Scientist: The binder covers a mostly helical surface of a ribbon-helix-helix domain-containing protein from Pseudomonadota, where hydrophobic patches lie beside charged side chains and a short loop.

The target sequence is MCRLFAHQPQRDYESQTRSLRIGGHSTSIRLEMAFWDTLEEIAAKEGMSLAKFVTTLYAEVLDHHGEVKNFASLLRCSCLIYRAKATAALPDFTAAAIMDAAE

The starting design, a 77-residue minibinder, is SEAESEFLRFLKTLFERMSGDPERSARVLRLIAEGREEEADRLFREVYERTPRPNRLVVFLAFILMKIIHRRRRERQ

Predicted starting complex, target first:
């Protein structure tokens, strides 16, 4: 029996580089597949293509800061924010109560 | 505007809770919802400067994401 499965990296940890056209320039972004999957989910829920969502986010960061540094990190943080909403079952029921009290 | 997504509602709560200026934050949210993005950008700069430093990244991303979502929804109307 081959032990290759025990030593293979999981797909979620594998990185993929994707290129985007922003203002006529090619920008390459390397993210772990779990984050690409999450970004696709965010974009799909808002009726946007992944490319449109990511390039729009890039443009907004550039407009606000005058430059874009660590864009991969911003994308990862956006994914964490998105996933946090799905797991906002904090030990304290406060998150749900806060949303009710906001009425 | 009718079916506000769970994500958009979460972003609004996060923005208001993590900023250091609840009154200006509420105004920013109204401006975004009304499509007044340039006014929202200007007021957001004030909110950002008053936001505790550990919270600034989250507040910034919430602001940007809310703008993107609202802009997309206006395009569909």
């Amino acid at each position: 029996m081959c032990r290759l499965f025990a030593h293979q990296p999981q797909r979620d940890y594998e990185s993929q580089t994707r290129s985007l056209r922003i203002g006529g320039h090619s920008t390459s972004i390397r993210l772990e597949m779990a984050f690409w999957d999450t970004l696709e989910e965010i974009a799909a829920k808002e009726g946007m293509s992944l490319a449109k969502f990511v390039t729009t986010l890039y443009a907004e960061v550039l407009d606000h800061h005058g430059e874009v540094k660590n864009f991969a990190s911003l994308l990862r943080c956006s994914c964490l924010i998105y996933r946090a909403k799905a797991t906002a079952a904090l030990p304290d029921f406060t998150a749900a109560a806060i949303m009710d009290a906001a009425e | 505007s009718e079916a506000e997504s769970e994500f958009l509602r979460f972003l609004k709560t996060l923005f208001e809770r993590m900023s250091g200026d609840p009154e200006r934050s509420a105004r920013v949210l109204r401006l975004i919802a009304e499509g007044r993005e340039e006014e929202a950008d200007r007021l957001f700069r004030e909110v950002y400067e008053r936001t505790p430093r550990p919270n600034r990244l989250v507040v910034f991303l919430a602001f940007i994401l809310m703008k993107i979502i609202h802009r997309r929804r206006r395009e569909r109307q």

How does it sit?

Colleague: Its fourth helix makes most of the contacts, assisted by the first and third. The structures and binding changes here are all computed, not measured. Each candidate mutates the best binder so far, the parent sequence, and is compared with it.

Scientist: Take E6Q, L61V and R73K together. E6 grazes target K85, L61 lies against target C77 and I81, and R73 forms a salt bridge with target E46. What happens?

Colleague: The candidate ranks about the same, so the parent stays. The pose shifts, V61 also reaches target L74 and S78, and K73 has no stable partner. Gains and losses may cancel.

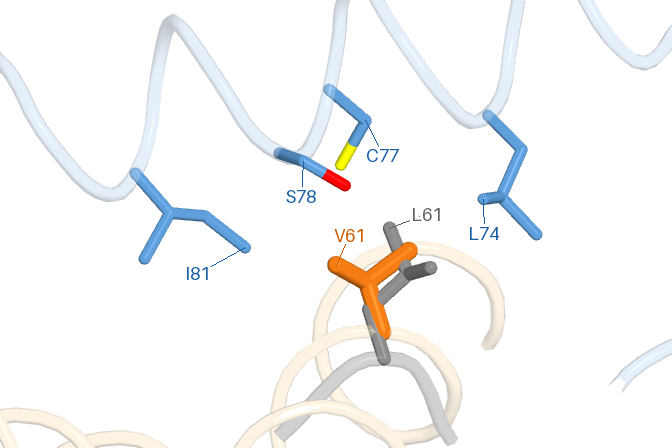
L61V beside target L74, C77, S78 and I81, with the old side chain gray, the new one orange and target residues blue. The close-ups each come from a single predicted structure, whose polar contacts are dashed; the description keeps to bonds found in a majority of the models.

Scientist: And F44Y, in the third helix, where phenylalanine rests on target H64?

Colleague: It ranks worse and is dropped. The binder can no longer be placed reliably; perhaps the added hydroxyl fits poorly there.

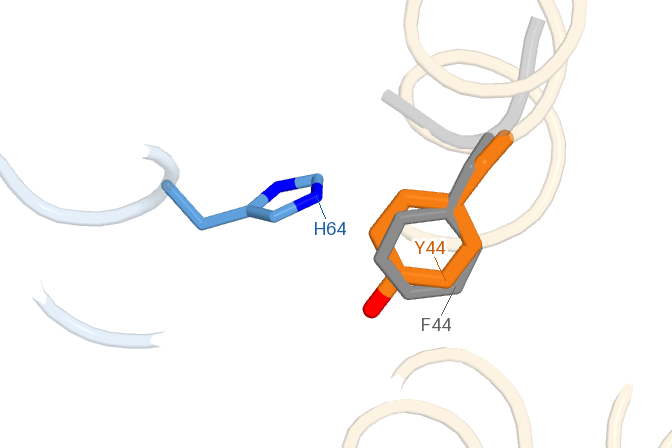
F44Y beside target H64.

Scientist: In the first helix, F10 leans on target A84 and K85. What about F10S?

Colleague: The predicted effect is negative, so the parent stands. The binding position becomes uncertain, possibly because serine offers so little packing surface.

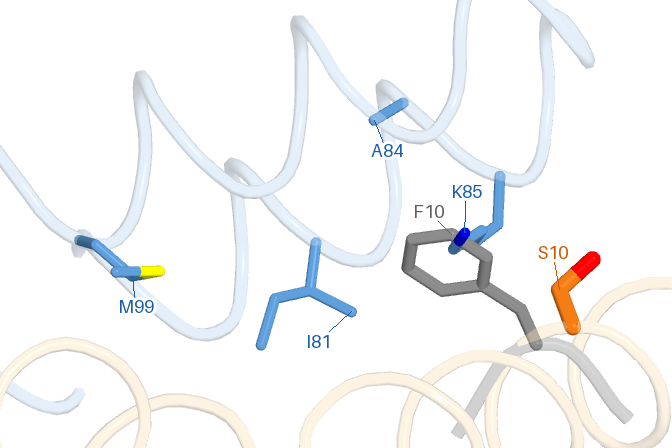
F10S near target I81, A84, K85 and M99.

Scientist: Suppose F10S comes with Y48S, at a third-helix position without lasting target contact.

Colleague: That pair ranks better and becomes the parent sequence. S10 touches target K85, and binder L14 and L61 gain target I81 and S78, respectively. Since F10S alone ranks worse, Y48S makes the difference in this background, perhaps by letting the helices settle differently.

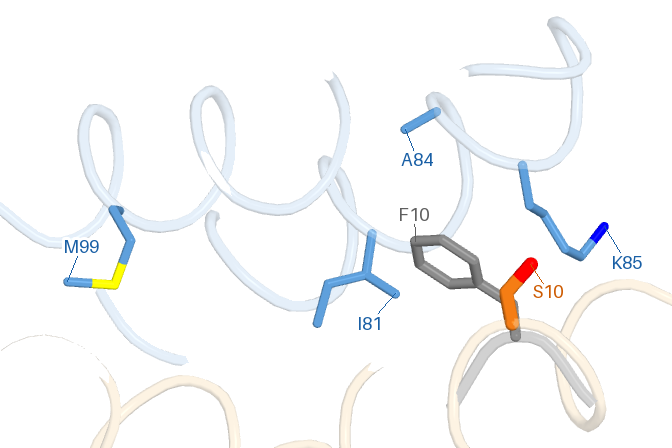
F10S, from the paired mutations, near target I81, A84, K85 and M99.

Scientist: E6 and S10 both lie by target K85, E6 only lightly. What do E6D and S10F do?

Colleague: They are predicted to be harmless, with no gain to carry forward. F10 covers target I81, A84 and K85, but the new contacts of binder L14 and L61 disappear, which looks like an even trade.

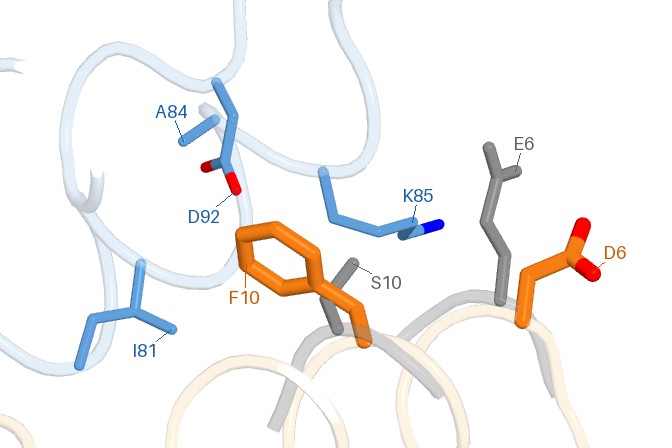
S10F and E6D near target I81, A84, K85 and D92.

Scientist: Next come S10D, V58Y and F60Y. S10 touches target K85, V58 meets target I98, and F60 sits against target V61, H64 and H65.

Colleague: This candidate is predicted to bind far worse and is discarded. On the target, D10 still touches K85, Y58 meets I81, and Y60 hydrogen-bonds to H65 but loses V61. Poorer hydrophobic fit could be responsible, though no mutation is isolated.

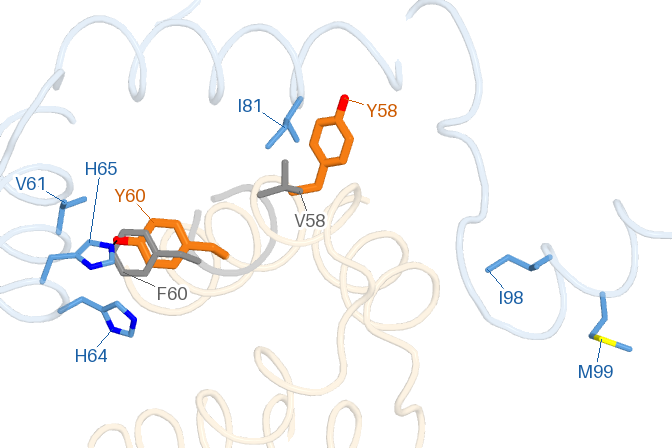
F60Y and V58Y near target V61, H64, H65, I81, I98 and M99.

Scientist: What about F44T, F63P and L65A? F44 now lacks a consistent partner, F63 contacts target H64, and L65 contacts target F53.

Colleague: They rank far worse, with no dependable pose, and are rejected. Proline may disrupt the fourth helix, and all three mutations remove hydrophobic bulk.

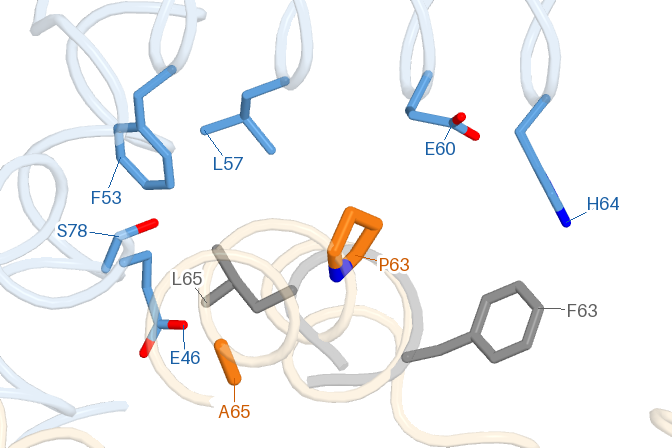
L65A and F63P overlaid on the parent's pose, near target E46, F53, L57, E60, H64 and S78.

Scientist: R45 just brushes target H64, while I68 nestles among target M48, T56, L57 and E60. How do R45S and I68T fare?

Colleague: The predicted effect is strongly negative, and the parent remains. No clear binding arrangement emerges. I suspect the smaller, polar threonine serves that largely hydrophobic patch poorly, but R45S may contribute.

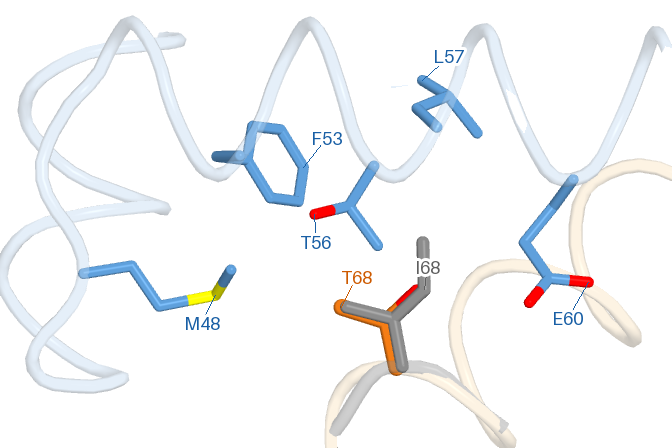
I68T overlaid on the parent's pose, near target M48, F53, T56, L57 and E60.

Scientist: F7, in the first helix, presses against target I42, I81 and Y82. What does F7I do?

Colleague: It is predicted to be very harmful and is not kept. The pose becomes unreliable. Isoleucine is also hydrophobic, so the ring's reach and flat shape probably matter.

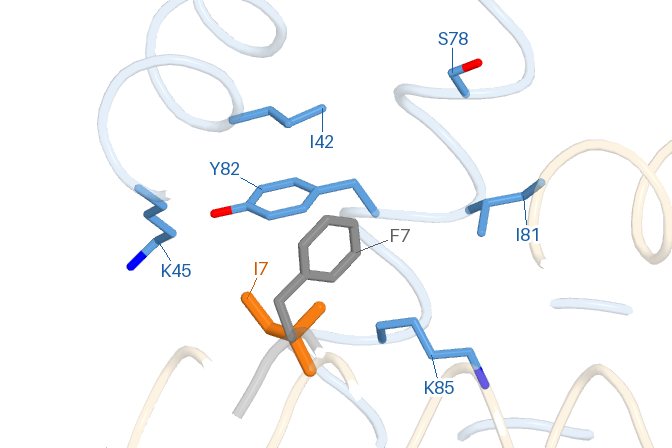
F7I near target I42, K45, S78, I81, Y82 and K85.

Scientist: And F60W, where the ring meets target V61, H64 and H65?

Colleague: It ranks worse, so phenylalanine stays. Tryptophan keeps those partners and adds target L74, while binder R17 pairs with target D92. The contacts don't explain the decline.

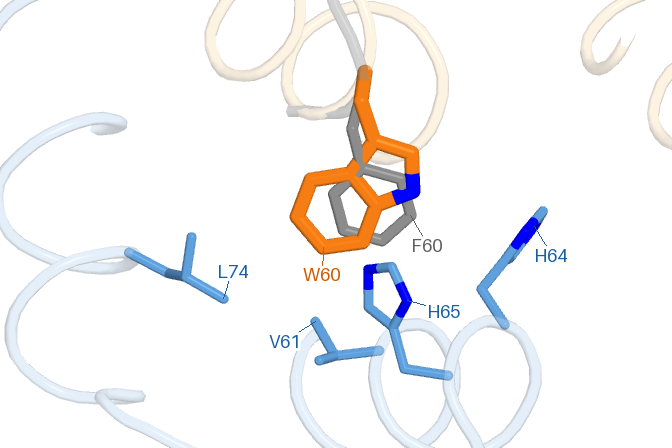
F60W near target V61, H64, H65 and L74.

Scientist: Late in the fourth helix, R72 hydrogen-bonds to the backbone of target G47 and touches target M48 in the loop. What about R72E?

Colleague: It is predicted to bind far better, making it the new parent sequence. E72 lies against that loop, and both it and binder E75 form salt bridges with target K52. Replacing a positive charge near that lysine with a compatible partner likely explains the gain.

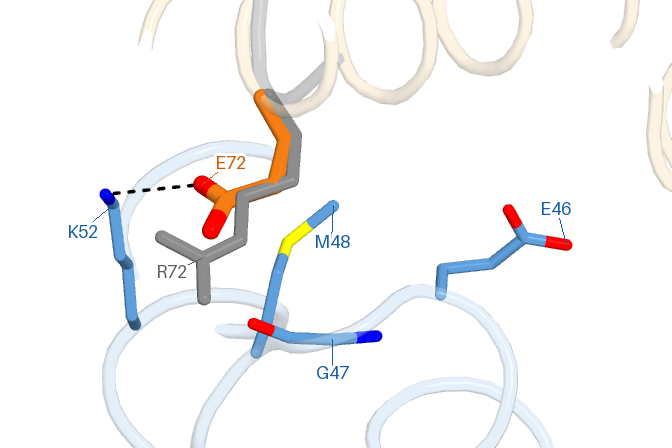
R72E near target E46, G47, M48 and K52.

Scientist: Now consider E6Y, L65N and I68G. On the target, E6 touches K85, L65 touches F53, and I68 contacts M48, T56, L57 and E60.

Colleague: The candidate ranks far worse and is set aside, its placement unresolved. Asparagine and glycine plausibly strip away central hydrophobic packing, and glycine also tends to loosen helices.

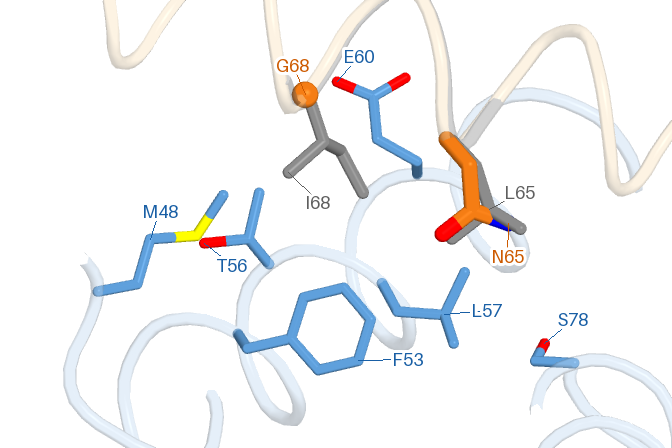
I68G and L65N overlaid on the parent's pose, near target M48, F53, T56, L57, E60 and S78.

Scientist: What of R17E, A33S and E72N? R17 and A33 have no regular target contact, while E72 engages the target's loop and K52.

Colleague: Together they are predicted to be helpful, and all three enter the parent sequence. N72 hydrogen-bonds to target K52 and the backbone of target E46, and still touches M48. A salt bridge at 72 thus seems optional, although E17 and S33, still without partners, could share the credit.

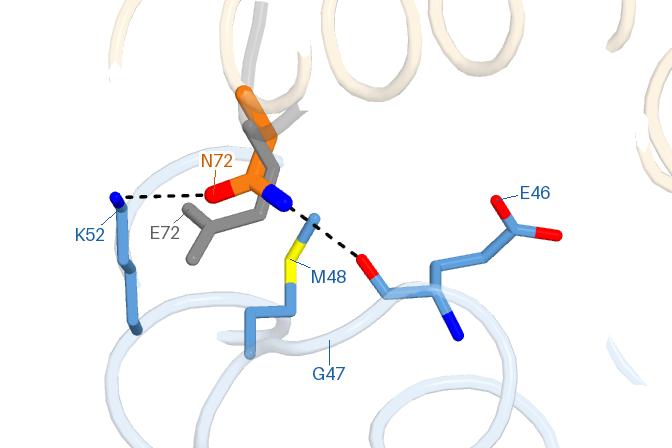
E72N near target E46, G47, M48 and K52.

Scientist: H70 is on the fourth helix without a steady target partner. What does H70A do?

Colleague: The predicted effect is neutral, and the parent is retained. Alanine makes no stable contact either, so the interface probably asks little of this position.

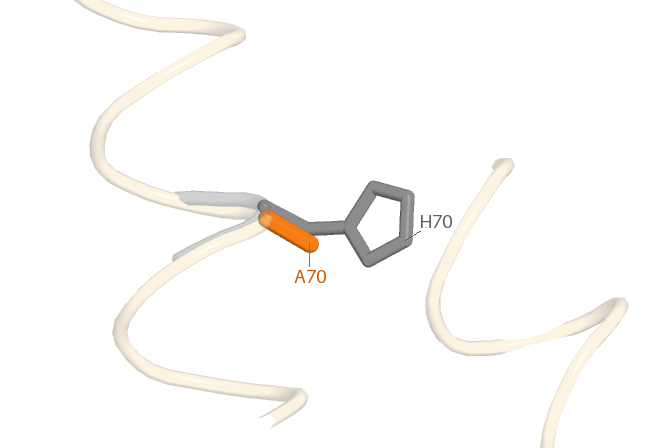
H70A, with no target residue close enough to draw.

Scientist: How about R45S with I68Y? R45 now has no lasting contact, and I68 still sits among target M48, T56, L57 and E60.

Colleague: They are predicted to bind far worse and are dropped, with no trustworthy pose. Tyrosine may be too bulky where threonine and glycine seem too small. Still, position 68 never changes alone in these candidates.

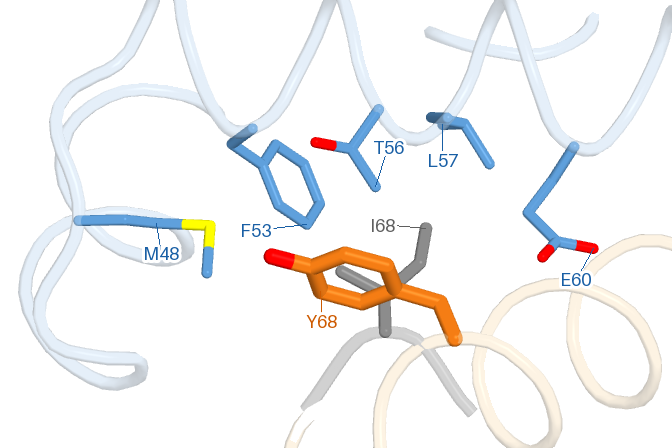
I68Y near target M48, F53, T56, L57 and E60.

Scientist: I64 lies against target E60 and H64. What happens with I64R?

Colleague: It ranks far worse, so isoleucine stays. Arginine gains a salt bridge to target E60 and a hydrogen bond to target H64. Those may not repay the cost of burying a charge, especially with binder K67 and R71 already near that glutamate.

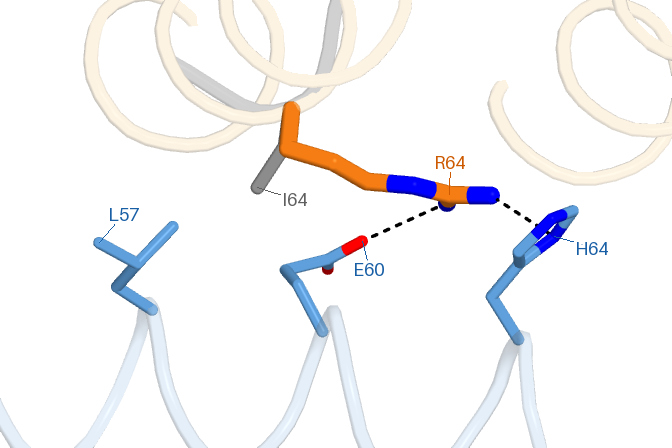
I64R near target L57, E60 and H64.

Scientist: Then F63Y, L65H and K67E? F63 touches target H64, L65 touches target F53, and K67 bonds with target E60 and H64.

Colleague: The combination is predicted to be very harmful and is rejected. The binder's position is uncertain. E67 might repel target E60, and histidine may suit target F53 less well than leucine does, but the effects can't be separated.

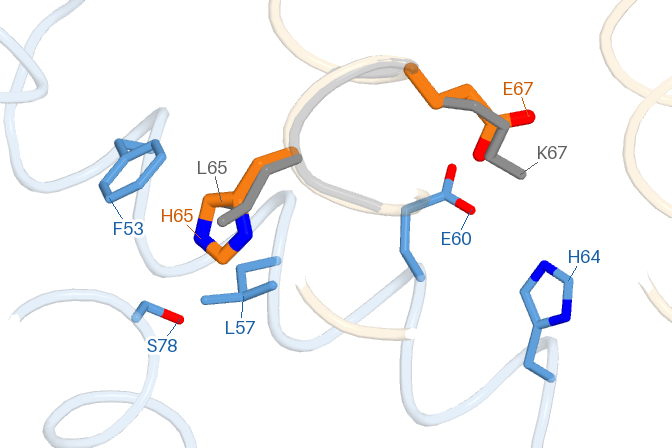
L65H and K67E overlaid on the parent's pose, near target F53, L57, E60, H64 and S78.

Scientist: N72 touches target M48 and hydrogen-bonds to target K52 and the E46 backbone. What about N72Q?

Colleague: It ranks worse, leaving asparagine in place. Glutamine keeps target M48 and K52, but its backbone partner becomes G47. The shorter amide probably fits the loop better.

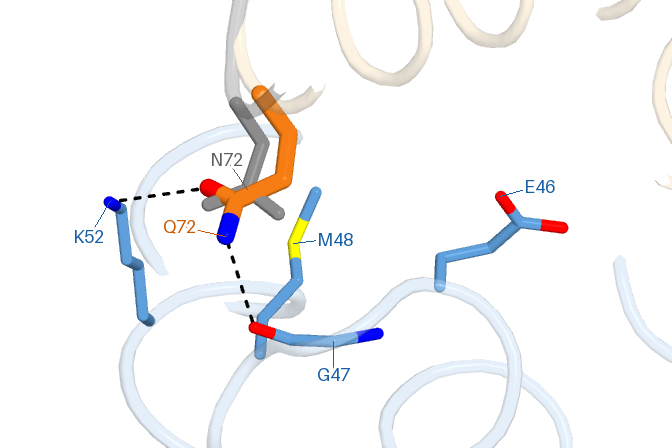
N72Q near target E46, G47, M48 and K52.

Scientist: And R53E with R73A, fourth-helix positions that currently have no stable target contact?

Colleague: They rank about the same and are not adopted. Neither new residue finds a partner, though binder R76 now touches target G47. Both arginines seem dispensable here.

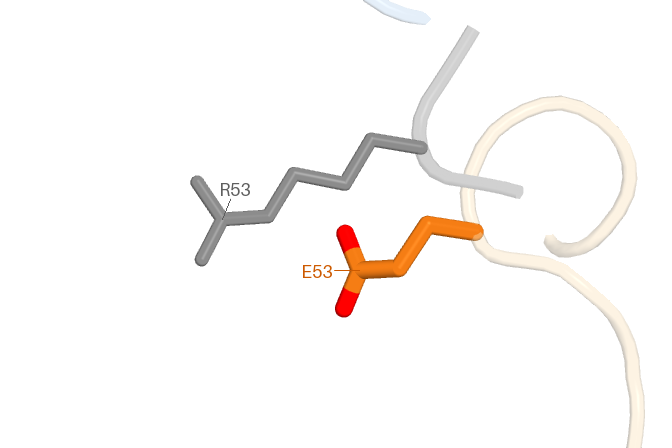
R53E, with no target residue close enough to draw.

Scientist: Which design comes out best overall?

Colleague: The one carrying F10S, R17E, A33S, Y48S and R72N. It ranks far better than the start, with a confidently predicted interface.

Its sequence is SEAESEFLRSLKTLFEEMSGDPERSARVLRLISEGREEEADRLFREVSERTPRPNRLVVFLAFILMKIIHRNRRERQ

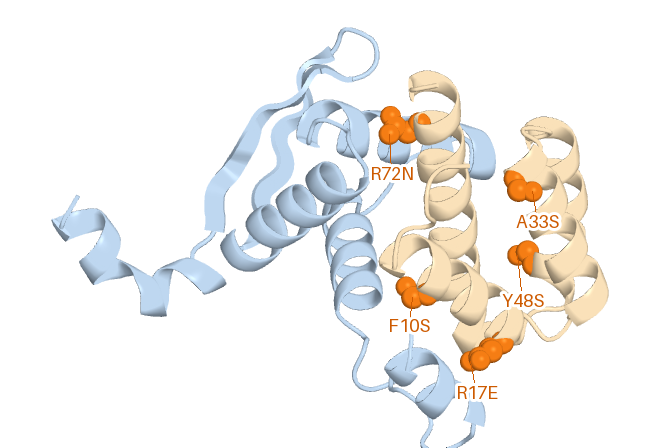
The final complex, with the target pale blue, the binder pale orange and side chains that differ from the start as orange spheres.

Scientist: So what does this target want from a binder?

Colleague: The predictions favor well-fitted hydrophobic side chains: phenylalanine at binder position 7 against target I42, I81 and Y82, phenylalanine at 60 against target V61, H64 and H65, and isoleucine at 64 beside target E60 and H64. Binder L65 on target F53 and I68 among target M48, T56 and L57 look important too, though that evidence comes from combined mutations.

Around that core, the favored design sets K67 and R71 against target E60, E75 against target K52, and a short hydrogen-bonding side chain at 72, between K52 and the target's loop. The predictions argue against arginine at 64 or 72, tryptophan at 60, losing the ring at 7 and, more tentatively, proline or glycine within the fourth helix's contact stretch. Extra contacts alone do not ensure better predicted binding.